User: What surface does this nanobody cover on its target, a single-stranded DNA-binding protein from Actinomycetota?

Target: MSDESEPNPGMNVSVLAGPCSAPPEVRELESGRRLATLAVRVPSTNGRATSVPVTVWEPPAWVETLGAGDPVVVVGRVHRRFFRTATGATGARVEVESEVIAKGGDRRRREALRRRAEGALDALE

Starting nanobody: QVQLQESGGGLVQAGGSLRLSCAASGSISSIYAMTWYRQAPGKQREWVATMFSDGDTRYASSVEGRFTLSRDNAKNTVYLQMNSLKPEDTAVYYCNLNSIRGTYWGQGTQVTVSS

Reply: It covers strands and loops around target P19 to P23, R41 and G67 to P71: mostly small residues and accessible backbone, with charges at R41 and D70. Numbering is sequential along each chain, without an antibody scheme. All structures and binding effects here are computed, not measured.

User: The first step edits the starting design, our reference, with T50I and G102F. What happens?

Reply: Binder T50 touches target A68 and hydrogen-bonds to its backbone; binder G102 grazes target G105. The pair is predicted to impair binding. I50 still touches A68 but lacks the hydroxyl for that bond, a possible cause, while F102 finds no lasting contact.

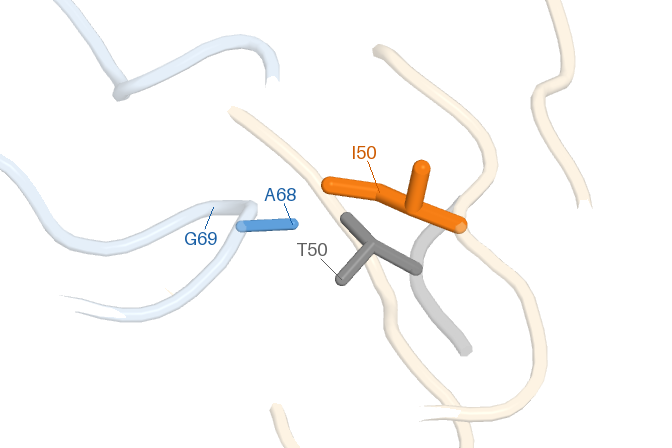
T50I near target A68 and G69, with the old side chain gray, the new orange and target residues blue. These views use one predicted model apiece and draw its polar contacts as dashes; the text goes by what most predictions agree on, which may be fewer bonds.

User: What about T35R, F52W and R58N?

Reply: Binder T35 bonds to target A68's backbone, F52 lies against target P19, S21, R41 and G69, and R58 touches A68 near R41. Predicted affinity is much lower, with no reliable placement. Crowding by arginine or tryptophan is plausible, but neither is isolated.

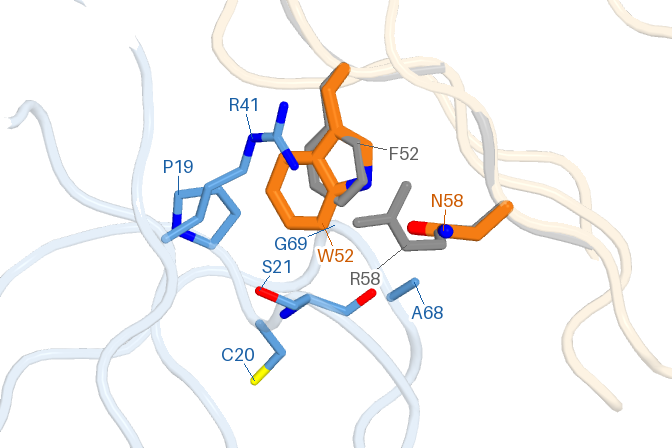
F52W and R58N, overlaid on the reference pose, near target P19, R41 and A68.

User: And T50F with G102T?

Reply: These again replace the binder's T50, bonded to target A68, and its peripheral G102. The calculation strongly disfavors them and finds no dependable pose. A ring may be too large at position 50.

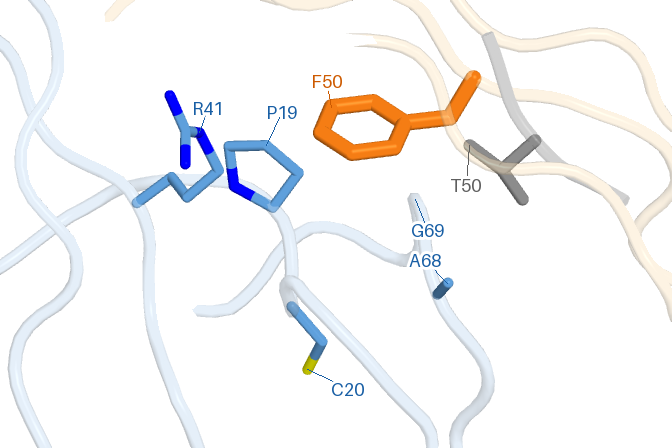
T50F near target R41, A68 and G69.

User: How do T35M, R58D and N98G fare?

Reply: Binder T35 and R58 meet target A68, while N98 bonds to target G69's backbone and touches P71. The variant scores far below the reference, its position unresolved. Removing two side chains that bond to backbone may explain it.

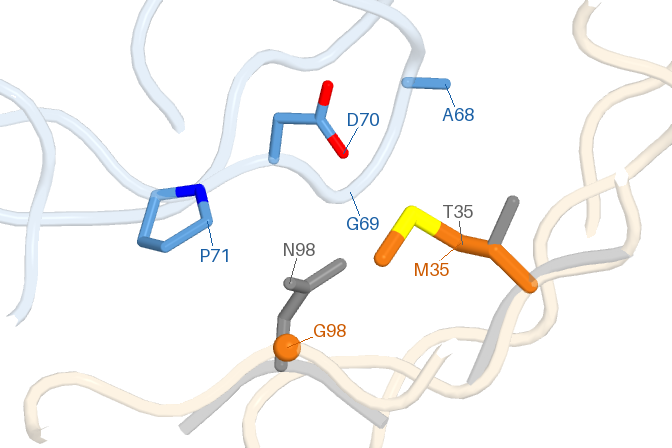
N98G and T35M, overlaid on the reference pose, beside target A68 to P71.

User: What does T103N do alone?

Reply: Binder T103 only brushes target P71. The edit is predicted to be very harmful, leaving no trustworthy pose. So faint a contact does not explain that.

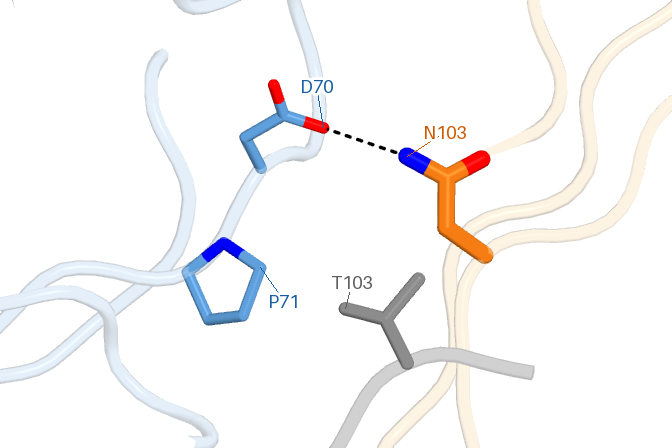
T103N near target D70 and P71.

User: And R58F?

Reply: Binder R58 touches target A68 and sits close to the like charge of R41. This edit is predicted to improve binding and becomes the reference. The pose shifts: F58 rests against target S21, binder Y32 bonds to G69's backbone, and binder Y37 loses its bond to D70. Relief of repulsion from R41 probably contributes.

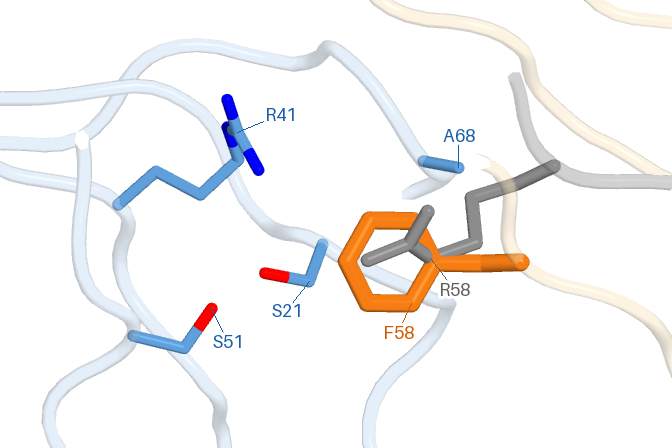
R58F among target S21, R41, S51 and A68.

User: From there, what about Y32F and F52D?

Reply: Binder Y32 touches target P19 and bonds to G69; F52 covers target P19, S21, R41 and G69. Predicted affinity falls sharply, and no clear pose emerges. Aspartate might complement R41 but probably covers P19 poorly, and F32 lacks tyrosine's hydroxyl.

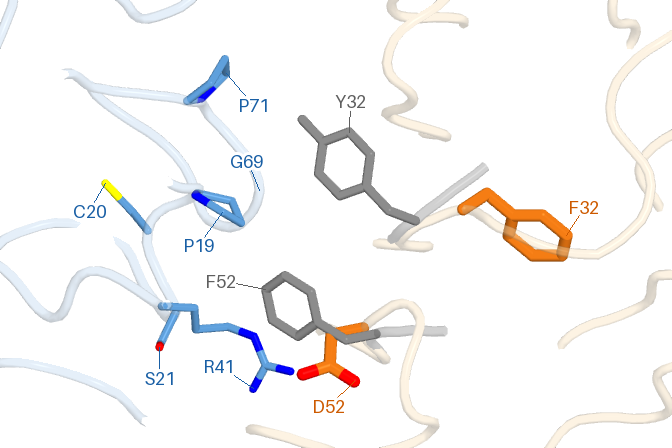
F52D and Y32F, overlaid on the reference pose, near target P19, R41 and G69.

User: What of F58R with N98L?

Reply: Binder F58 contacts target S21, and N98 contacts target G69. The pair scores far below the reference, without a credible placement. Arginine presumably restores the repulsion from R41, though leucine may also contribute.

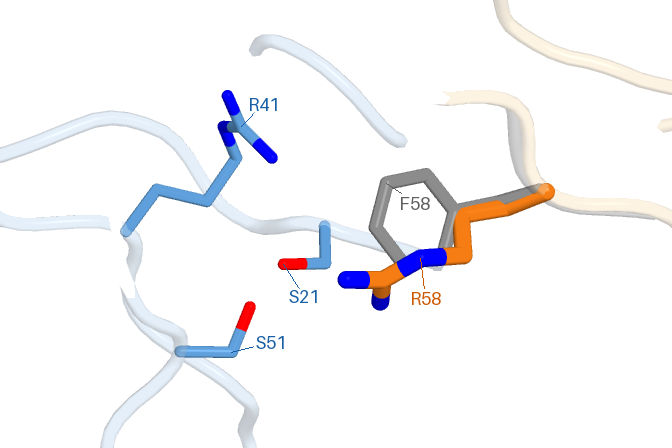
F58R, overlaid on the reference pose, near target S21, R41 and S51.

User: How about F52L and D56E?

Reply: Binder F52 spans target P19, S21, R41 and G69, and D56 forms a salt bridge with R41. Together the edits are predicted to impair binding severely, and the pose is uncertain. Glutamate keeps the charge, but its extra length might misplace it.

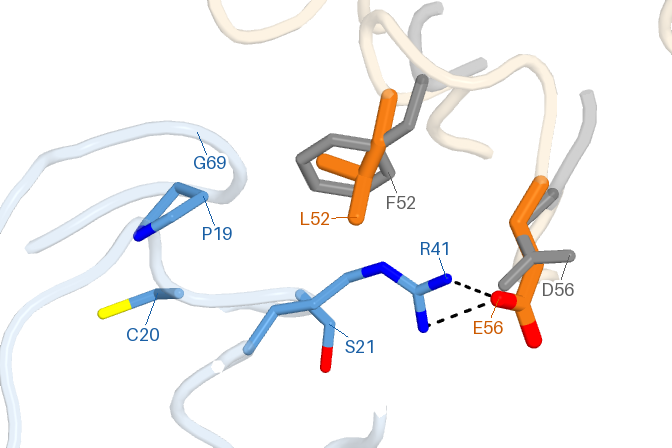
F52L and D56E near target P19, S21 and R41.

User: And F52L with I100V?

Reply: Binder F52 has those same neighbors, and I100 has no stable target contact. The calculation favors this pair, which becomes the reference. L52 keeps P19 and R41, while V100 makes no lasting contact. Binder T50 gains a bond to target S21's backbone, and binder Y32 loses its bond to G69. Leucine may let the surfaces settle differently. Its fit here casts suspicion on D56E in the previous step, although I100V also differs.

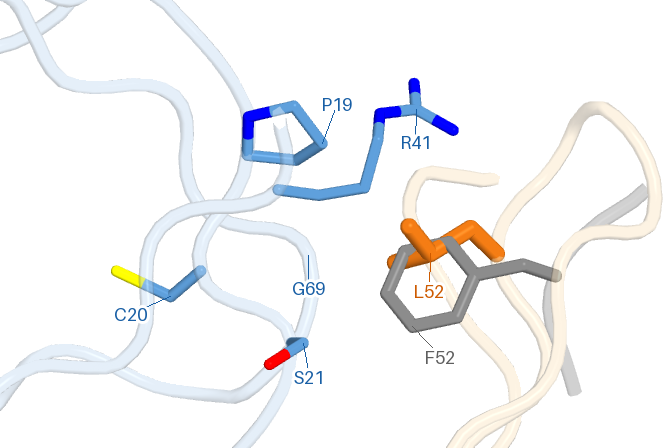
F52L near target P19, S21, R41 and G69.

User: What happens with T35I and L52Y?

Reply: Binder T35 now just skims target A68, and L52 touches target P19 and R41. The pair is strongly disfavored by the calculation, with no settled pose. The adjusted interface may lack room for either larger side chain.

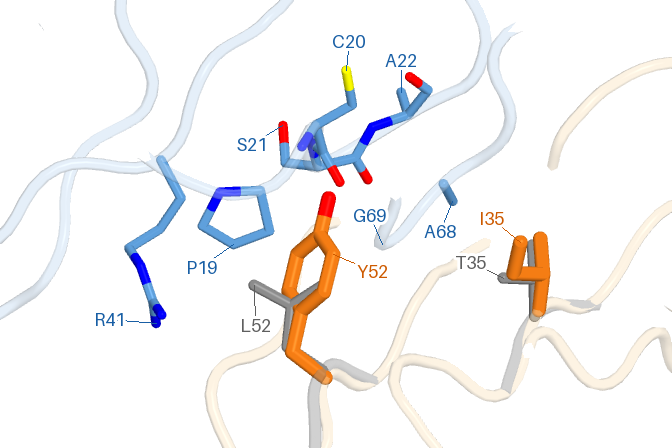
L52Y and T35I, overlaid on the reference pose, near target P19, R41 and A68.

User: What about Y32K, D54G and R101G?

Reply: Binder Y32 lies against target G69 and P71, D54 forms a salt bridge with target R41, and R101 has no regular partner. Predicted affinity is higher, so all three carry forward. K32 touches G69 and forms a salt bridge with target D70; neither glycine holds a contact. The new charge pair may outweigh the lost one, but no edit is isolated.

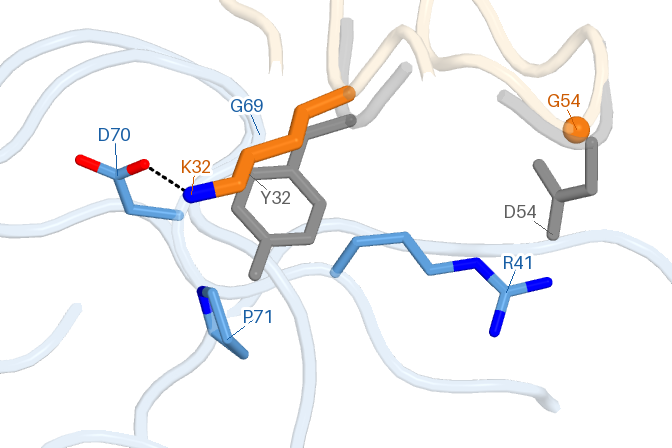
Y32K and D54G with target R41, G69 and D70.

User: And K32R?

Reply: Binder K32 touches target G69 and pairs with D70. The edit is predicted to be harmless, scoring about level, and the reference keeps lysine. Arginine makes the same contacts, suggesting that charge matters more than shape here.

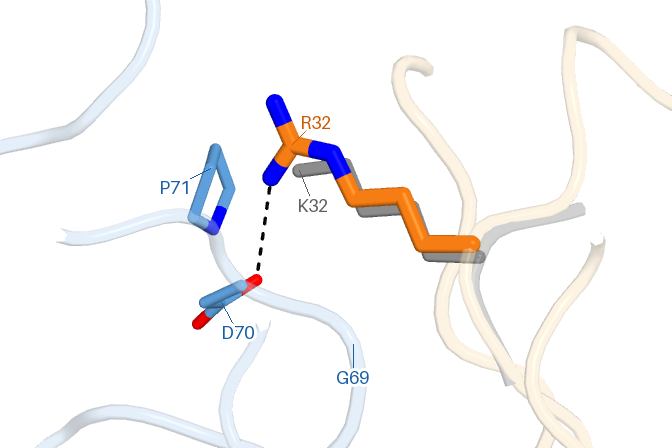
K32R beside target G69, D70 and P71.

User: What does A33D do?

Reply: Binder A33 sits against target A68. Predicted affinity is far lower, and the binder cannot be placed reliably. Aspartate probably buries a charge in a tight spot near the acidic target D70.

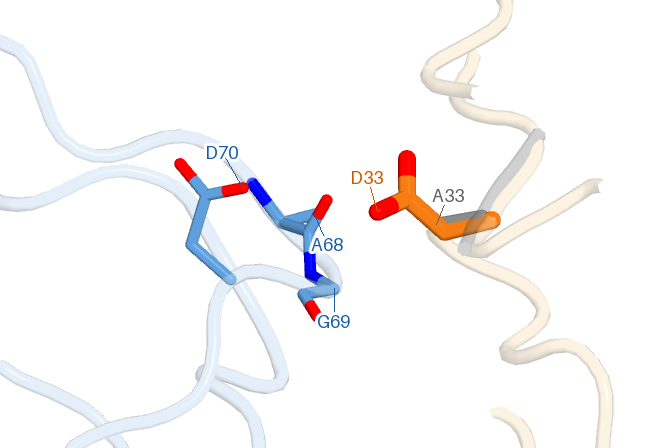
A33D, overlaid on the reference pose, beside target A68, G69 and D70.

User: How do K32E, A33F and N98M fare?

Reply: Binder K32 pairs with target D70, A33 touches target A68, and N98 now hydrogen-bonds to A68's backbone and D70. The variant scores far below the reference, with no convincing pose. Charge repulsion, crowding and lost hydrogen bonds could each contribute.

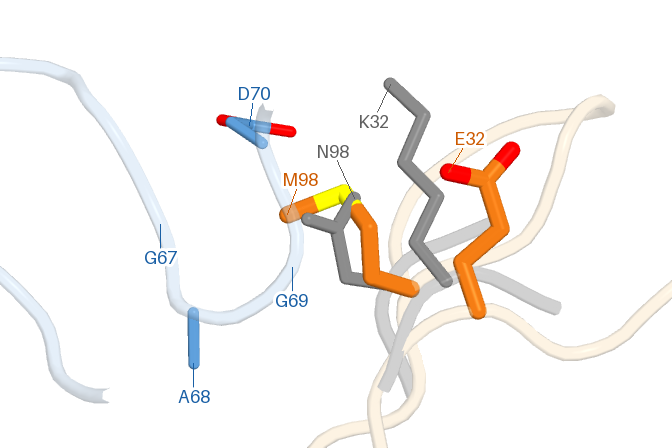
N98M and K32E, overlaid on the reference pose, near target G67 to D70.

User: And N98L alone?

Reply: Binder N98 holds those bonds to target A68 and D70. The edit is predicted to be very harmful, leaving the placement unclear. Leucine is similar in size but cannot form side-chain hydrogen bonds, so the amide probably matters. Glycine and methionine, tried in combinations, lack it too.

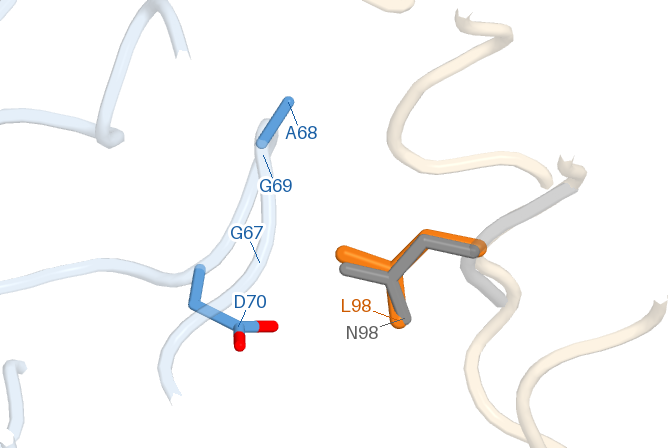
N98L, overlaid on the reference pose, near target A68, G69 and D70.

User: Which design is best overall?

Reply: The one carrying Y32K, F52L, D54G, R58F, I100V and R101G. It scores far above the start, and its modelled interface is confident.

Final nanobody: QVQLQESGGGLVQAGGSLRLSCAASGSISSIKAMTWYRQAPGKQREWVATMLSGGDTFYASSVEGRFTLSRDNAKNTVYLQMNSLKPEDTAVYYCNLNSVGGTYWGQGTQVTVSS

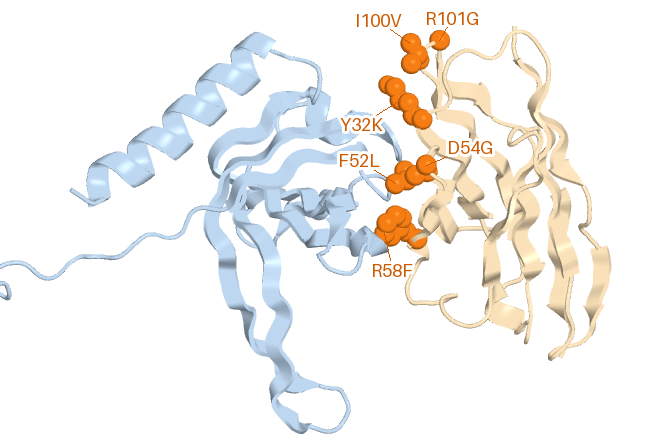
The final complex, with the target pale blue, the binder pale orange and changed side chains as orange spheres.

User: What does this target want from a binder?

Reply: Around target A68 to D70, the predictions favor lysine or arginine at binder 32, a small alanine at 33 and hydrogen-bonding asparagine at 98. Around target R41, they favor aspartate at binder 56, a moderate hydrophobe such as leucine at 52, and phenylalanine at 58, which finally touches target S21, R41, T50 and S51. Binder T50 bonds to target S21's backbone, while framework Y37 and W47, never edited, cover target P23.

They disfavor arginine at binder 58, aspartate at 33, leucine at 98 and, for unclear reasons, asparagine at 103. Larger side chains at binder 35 and 50 also look unfavorable, though that evidence comes only from combined edits.